The target is an LRAT domain-containing protein from Shewanella, or possibly one domain of it. The site is a largely hydrophobic, mostly helical stretch in the C-terminal half of the chain, together with some nearby loops.

Target sequence: MNNNLKPGSLLFRSKGIVEHVGVYLGGDRVIHSSPETGVKVVLIKEFCKGKAIKVQNVEDLDVETLSTRIETIFAGSTEYCLTSRNCQHIANYLIHGTPVSPQLRWALLGGVLGSLFATYRGSNSMLYLAGGALLGCLVYSGSLKYDLLLNENEIGSAIL

The starting binder is a helical miniprotein of 94 residues: SLSNKDKFLLIALIILLILLKEYLKDNPGNKKFKKKLKTVKKNFEKYAKKSDDPDVFEEGKLHGKIALFVMKTTPDPEFIIEIFFDIFDIVANN

A model of the two together, with the target as the first chain:
Amino acid sequence: MNNNLKPGSLLFRSKGIVEHVGVYLGGDRVIHSSPETGVKVVLIKEFCKGKAIKVQNVEDLDVETLSTRIETIFAGSTEYCLTSRNCQHIANYLIHGTPVSPQLRWALLGGVLGSLFATYRGSNSMLYLAGGALLGCLVYSGSLKYDLLLNENEIGSAIL
Amino acid sequence: SLSNKDKFLLIALIILLILLKEYLKDNPGNKKFKKKLKTVKKNFEKYAKKSDDPDVFEEGKLHGKIALFVMKTTPDPEFIIEIFFDIFDIVANN
């Protein structure tokens, strides 16, 4: 009954061990940054790619602030960059005003910790770094709390 | 040459030096982390005397750069420092 999406809601779609995130703009539109296209406004149907989405509602974000931040993004570089303009950087900038990627931070922290464990064990650090980064991504994904889950068939009613 | 445990500790201390020095530039009144920096400097001198292997120092610098990037981009930089300090402390005192 109360599955309404509000402009500014964060939409998450699983992409293997990582979470892909976009920002709902109202109507049937979502803004996100992807490796294939950089920052782009797409149809919510295209964002979902036939999968369920997980939603975090965002409190106290006004439409004028969101619109201004969107204009700022398109006035600058829209190319995808893992360390500065990945999907989380764009979403966090739009919602909170700071372009950060918590997923990247957890992956990097995990990688450093994994490499330290390899040193402690006298092992090759490359495999442990990769394993640590993967674990970091899983810790981040498991820490996310969602307000609702929308299957593909539910999206149409949620955007009304 | 250094045991694996001593390599771990030296690298963790190098990371902590990098993080704490940078954190305290922006937070010079933080007595808790000033005390941690004093402890880290003391232990760094202790373990650095045991090593003539430049690869350990370069590994510490590389990991320190990565950890610093994480610290500068997180809303909770103290959490990053506490992780590395706690694992150093646990391993050093086991």

All structures and binding effects here are computed, and none has been measured. At the start, binder helix 1 lies against the target's Leu116 and Tyr120. Helix 3 runs along the target from Arg105 to Thr119, and helix 4 covers its Leu109, Val112, Leu113, Leu116 and Tyr120.

The first design is A12T + T73E. Binder Ala12, in helix 1, only grazes target Leu116, while Thr73, in helix 3, has a backbone hydrogen bond with target Arg105. Predicted binding after these changes is better than that of the starting design, so this becomes the running best. Thr12 still just brushes Leu116. Glu73 keeps the backbone bond, rests against target Val100 and Arg105, and hydrogen bonds to target His89 and the backbone of Ser101. A longer side chain ending in a carboxylate can reach polar groups that threonine cannot. That is the likely source of the gain, although neither change is tried alone.

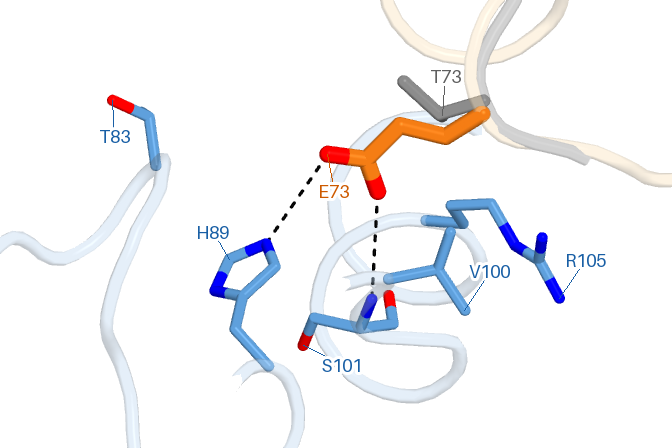
T73E near target His89, Val100, Ser101 and Arg105, with the old side chain gray, the new one orange and target residues blue. Here and below, any dashes link polar atoms that lie close in one sampled model; some don't hold up in repeat predictions, and the text doesn't count them.

Next is I11F + I15M + V70F. The binder's Ile11 and Ile15 both lean on target Leu116, and its Val70 sits against target Arg105 and Leu108. The variant shows greatly reduced predicted binding and is dropped. It has no reliable docked arrangement, so there are no new contacts to read. All the replacements are hydrophobic, which suggests a problem of shape: aromatic rings may not fit where compact, branched side chains did.

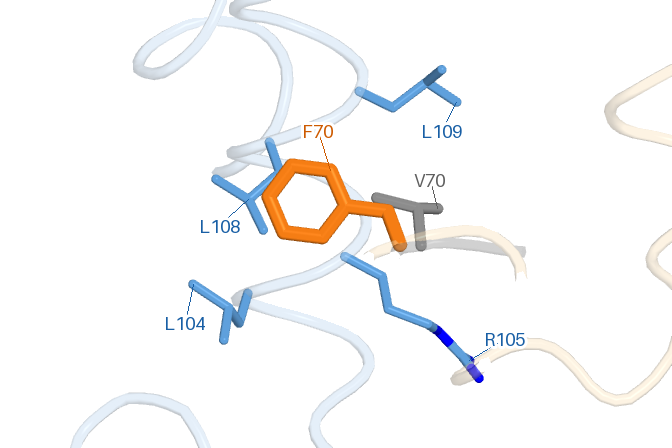
V70F laid onto the earlier design's pose, beside target Leu104, Arg105, Leu108 and Leu109.

E59D + E73L + I80K shortens binder Glu59, which hydrogen bonds to target Thr119, and replaces Glu73, the partner of target His89 and Ser101. It also puts a charge at Ile80 in helix 4, at the fringe of target Leu109. Bearing these substitutions, the binder is predicted to bind far less strongly, and they are discarded. The model cannot place it with confidence. Leucine cannot make the side-chain hydrogen bonds of Glu73, and lysine is a poor neighbor for a leucine, so either could contribute.

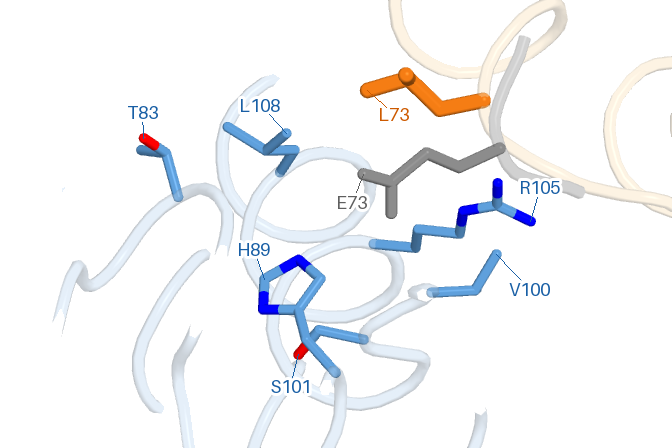
E73L with target His89, Val100, Ser101 and Arg105 around it.

E73L + P75S pairs the same replacement of Glu73 with a change at binder Pro75, a loop residue in marginal contact with target Arg105. Computed binding is far worse than that of the running best, which stays in place. Again no dependable complex emerges. The shared E73L is the natural suspect, though losing a proline could also loosen the loop.

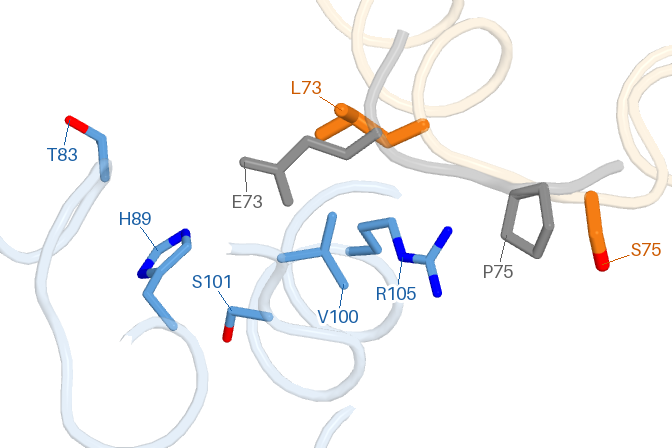
E73L + P75S near target His89, Val100, Ser101 and Arg105.

In F69Q + N94F, binder Phe69 starts out nestled against target Thr83, Leu104 and Leu108, while the terminal Asn94 has no lasting contact. This variant shows sharply reduced binding in the prediction and is set aside. Its position on the target is uncertain. Glutamine would be a poor substitute for a broad nonpolar ring against leucines, so I suspect F69Q more, without being able to clear N94F.

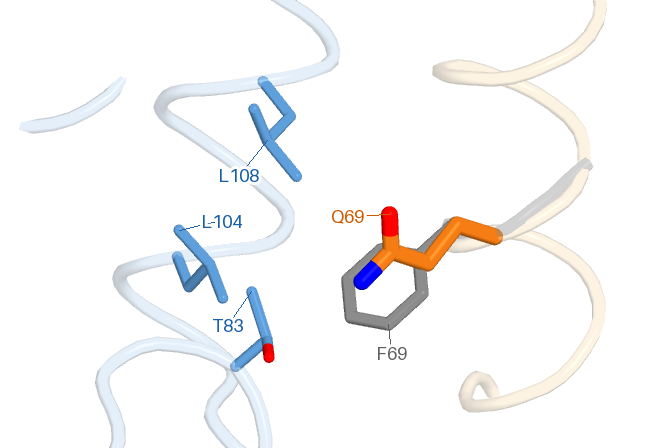
F69Q overlaid on the earlier design's pose, with target Thr83, Leu104 and Leu108.

N4Q + F8T works on the start of helix 1, where binder Asn4 touches target Tyr120, and Phe8 touches both Tyr120 and Leu116. With these substitutions, the binder is expected to bind with about the same strength, and the running best is retained. Gln4 now rests on target Gly122. Thr8 gives up Leu116 but stays against Tyr120 and hydrogen bonds to its backbone. The new polar contact may offset the lost ring.

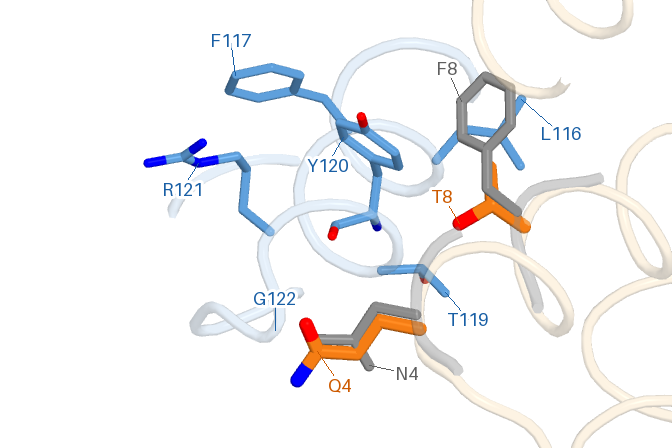
N4Q + F8T beside target Leu116, Tyr120 and Gly122.

F8L + E59D + E73Q looks conservative on paper. It alters the binder's ring on target Leu116 and Tyr120, its hydrogen bond to Thr119, and its glutamate at His89 and Ser101. Modelled binding is far worse than that of the running best, so none of it is kept. No trustworthy pose is found. Position 8 has just tolerated threonine, which points toward the other changes. Glutamine has the reach of glutamate without the charge, so charge may matter at 73, but E59D has now also appeared in two large losses.

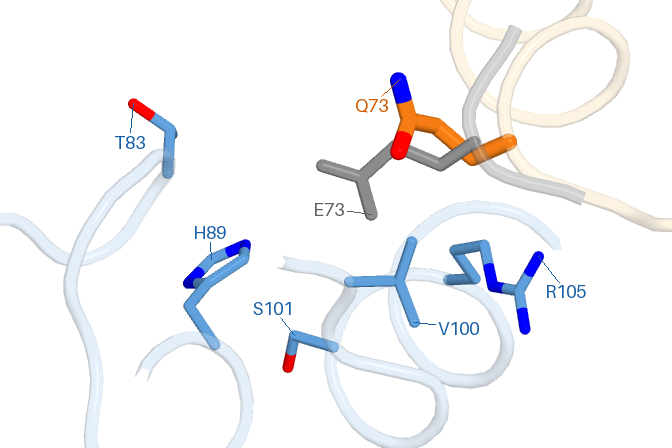
E73Q facing target His89, Val100, Ser101 and Arg105.

E59Y + V70W + T74W introduces aromatics. Binder Glu59 bonds to target Thr119, Val70 contacts target Arg105 and Leu108, and the loop residue Thr74 skims Arg105. The variant shows much weaker predicted binding and goes no further. The model settles on no clear binding mode. As with V70F, crowding is plausible, especially with two tryptophans near Arg105, though the blame cannot be assigned to one change.

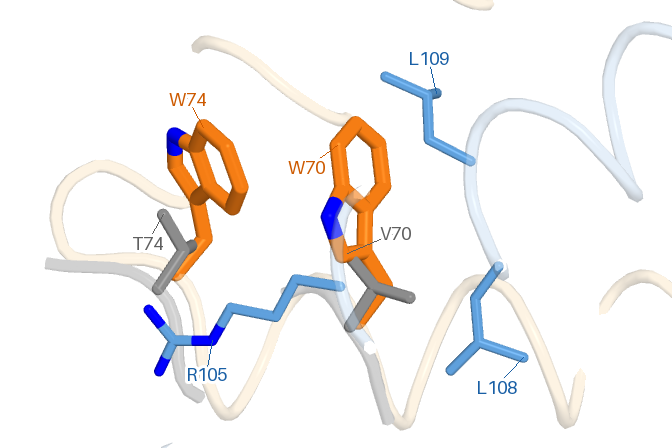
V70W + T74W next to target Arg105, Leu108 and Leu109.

T39I is a single change in binder helix 2, at a residue with no steady contact with the target. Bearing it, the binder is predicted to bind more strongly, and this becomes the running best. Ile39 does not engage the target either, and binder Glu73 actually loses its packing and backbone bond with target Arg105. The contacts do not explain the gain. Isoleucine suits a helix better than threonine, so it may steady the binder's own fold.

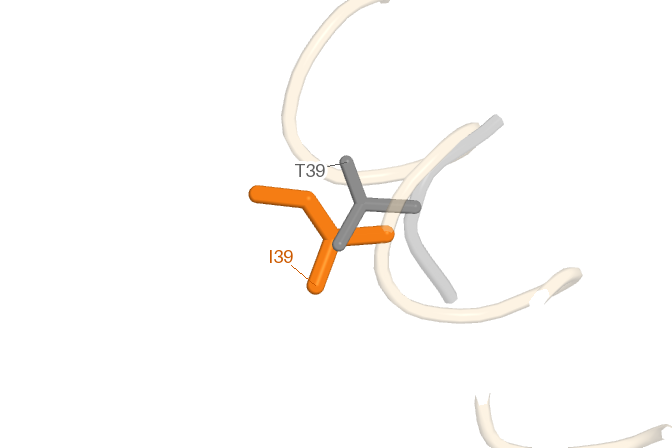
T39I, with no target residue close enough to be drawn.

I11Q + V70A makes binder Ile11, on target Leu116, polar and trims Val70, on target Arg105 and Leu108. Predicted binding is worse than that of the running best, and the pair is not adopted. Gln11 hydrogen bonds to target Thr119. Ala70 keeps only Leu108, while binder Ile80 comes to rest on target Leu109. The new contacts may not repay the lost packing in this particular combination.

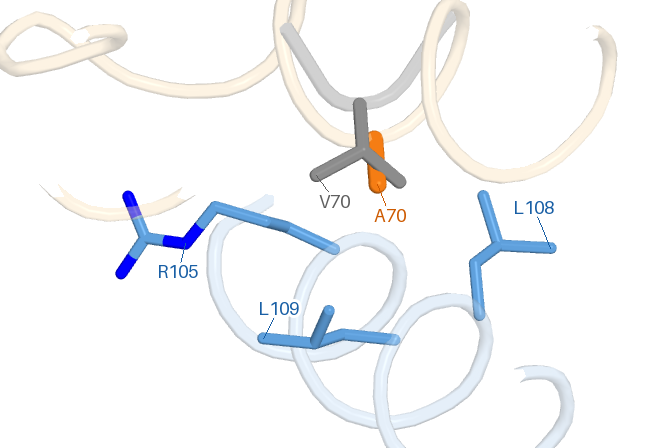
V70A alongside target Arg105, Leu108 and Leu109.

I11Q + T74S + I87P again replaces binder Ile11 on target Leu116. It also changes Thr74, which by now lies against target Arg105, and Ile87 in helix 4, which lightly touches target Leu113 and Leu116. The variant shows improved computed binding and takes over as the running best.

All three positions end up with little or no target contact: Gln11 grazes Leu116 and Thr119, Ser74 grazes Arg105, and Pro87 has no steady partner. Elsewhere, binder Phe79 gains packing on target Trp106 and Ile83 on target Leu109, while binder His63 loses its packing on target Ser115. Proline tends to bend a helix, so it may reseat helix 4 against this hydrophobic surface. That is an inference, since no change is isolated, and I11Q has now been part of both a loss and a gain.

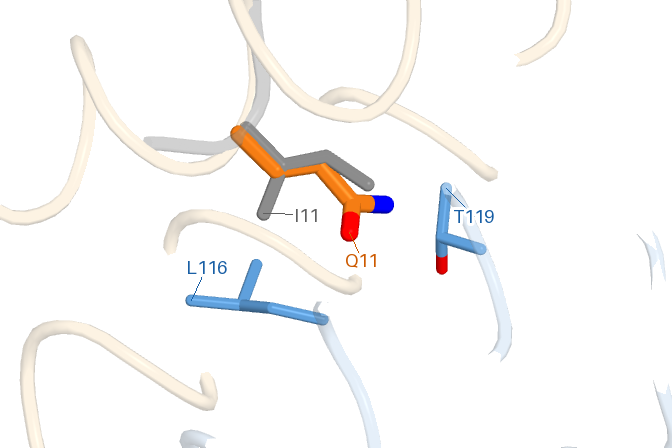
I11Q near target Leu116 and Thr119.

E59K + K61R + E82D reverses the charge of binder Glu59, which now only brushes target Ser115 and Ser125. Binder Lys61 and Glu82 have no regular target partners. With these changes, the binder is predicted to bind about as strongly as before, so the running best stands. Lys59 hydrogen bonds to Ser125 and binder Gln11 to target Thr119, while Arg61 and Asp82 stay out of contact. Hydrogen bonds at an interface's rim compete with water, which may be why these add so little.

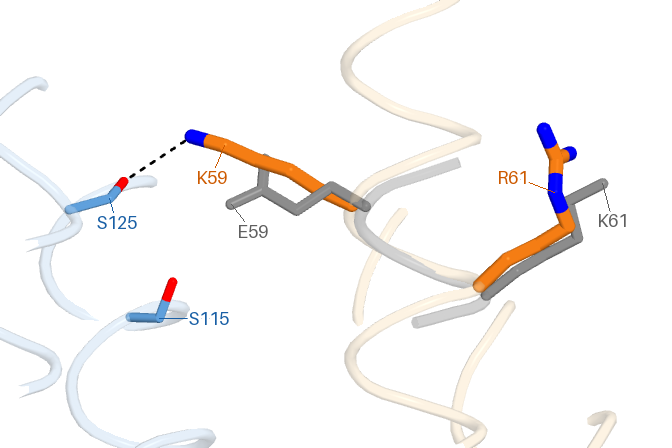
E59K + K61R, with target Ser115 and Ser125.

E59K + V70A combines that charge reversal with trimming binder Val70, still against target Arg105 and Leu108. Expected binding is on par with that of the running best, which is kept. Lys59 and Gln11 both hydrogen bond to target Thr119. Ala70 contacts Arg105 and Leu109, and binder Ile80 replaces Ile83 on target Leu109. The surface seems able to repack around a smaller residue, so V70A is not necessarily costly.

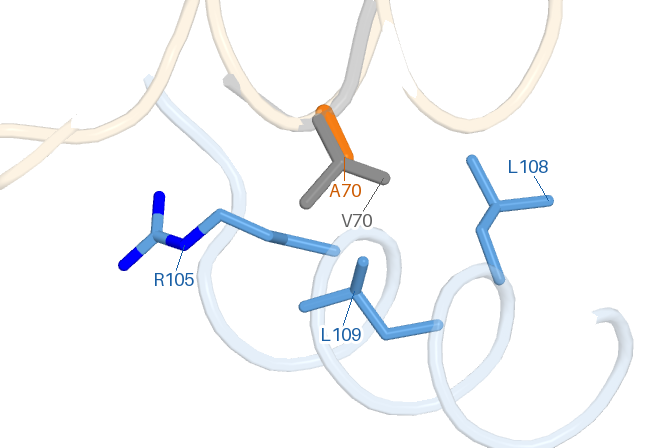
V70A among target Arg105, Leu108 and Leu109.

K46Y + V70A + D86N makes the same cut at Val70, along with changes at binder Lys46 in helix 2 and Asp86 in helix 4, neither of which holds a target contact. The variant shows essentially unchanged predicted binding and is not carried forward. Tyr46 and Asn86 find no partners. Ala70 again meets target Arg105 and Leu109, and Ile80 again takes over from Ile83, supporting the idea of an even trade in packing.

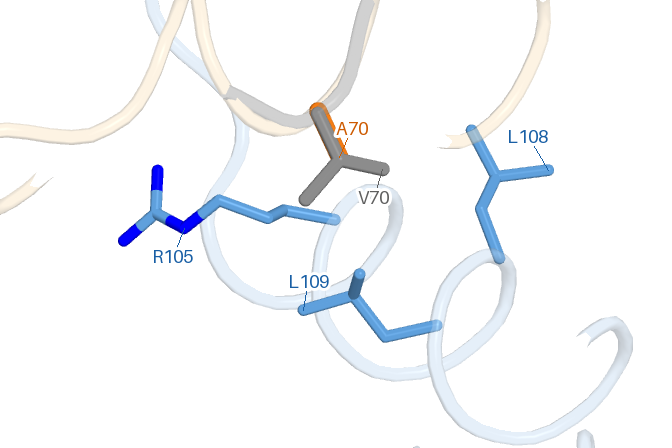
V70A and its target neighbors Arg105, Leu108 and Leu109.

E59K alone isolates the binder glutamate that skims target Ser115 and Ser125. Bearing this substitution, the binder has about the same modelled binding strength, and the running best holds. Lys59 only grazes target Ser115 and Thr119. Binder Gln11 gains its bond to Thr119, while Glu73 loses its bond to target His89. In this background, the sign of the charge at 59 seems unimportant, and the His89 bond alone does not appear decisive.

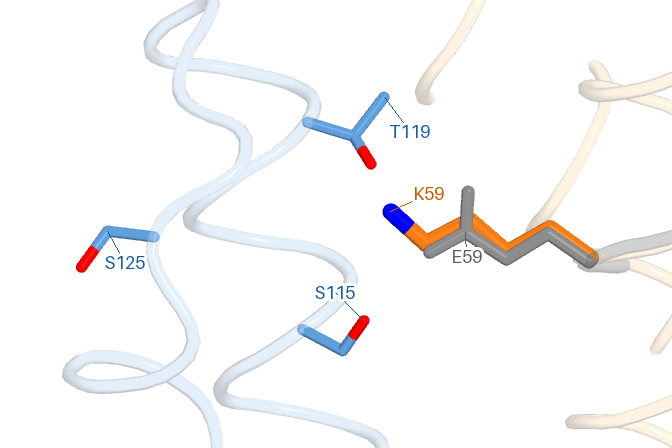
E59K near target Ser115, Thr119 and Ser125.

E58K reverses the neighboring charge in binder helix 3, at a residue with no persistent target contact. Predicted binding is level with that of the running best, so Glu58 stays. Lys58 does not engage the target either, which probably explains the indifference.

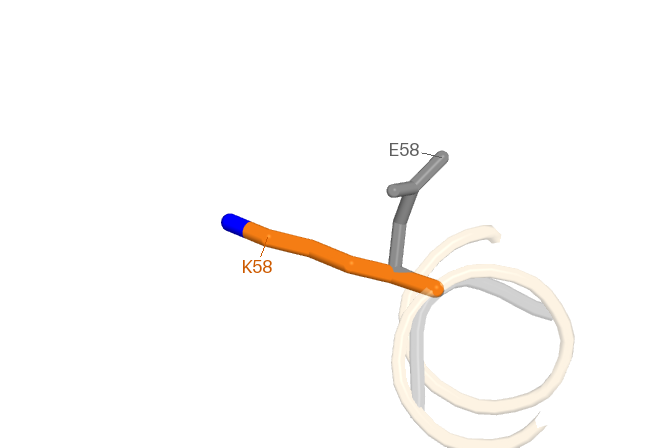
E58K, shown without target residues because none is near enough.

The best design overall is the one reached with I11Q + T74S + I87P, carrying I11Q + A12T + T39I + T73E + T74S + I87P relative to the start. Its predicted binding is far better than the starting design's, and its interface is modelled with confidence.

Final sequence: SLSNKDKFLLQTLIILLILLKEYLKDNPGNKKFKKKLKIVKKNFEKYAKKSDDPDVFEEGKLHGKIALFVMKESPDPEFIIEIFFDPFDIVANN

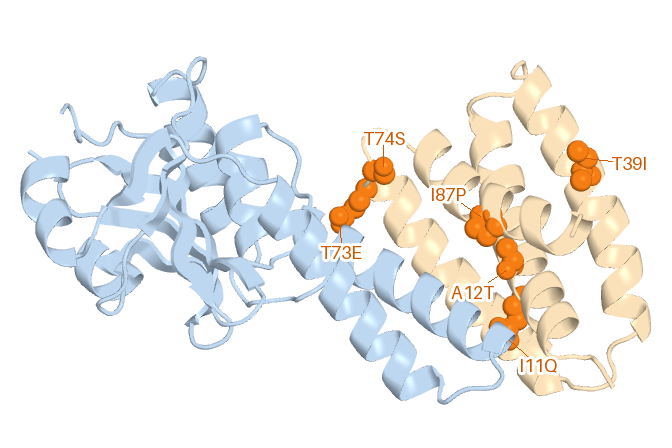
The final complex, with the target pale blue, the binder pale orange and side chains that differ from the start as orange spheres.

For this target, the predictions favor a continuous hydrophobic face with a few well-placed polar groups. Binder Ile66, Phe69 and Val70 cover target Leu108, with Phe69 also reaching Thr83 and Leu104. In helix 4, Phe79 meets target Trp106, Ile83 covers Leu109 and Leu113, and Phe84 spans Leu109, Val112, Leu113 and Leu116. Binder Phe8 and Ile15 add to the cover on target Leu116, while Asn4, Lys5, Phe8 and Val91 surround target Tyr120. On the polar side, binder His63 bonds to target Ser115, and Glu73 reaches target His89 and the Ser101 backbone. Several of these positions were never varied, so their case rests on the modelled contacts alone.

The predictions favor keeping glutamate at 73, a large nonpolar side chain at 69 and a small one at 70. They also favor isoleucine at 39 and the combination of Gln11, Ser74 and Pro87, even though these hardly touch the target. Position 8 tolerates threonine alongside N4Q, and lysine at 58 or 59 makes little difference. The things to avoid are aromatics at 70, leucine or glutamine at 73, glutamine at 69 and possibly aspartate at 59, bearing in mind that each was tried only alongside other changes.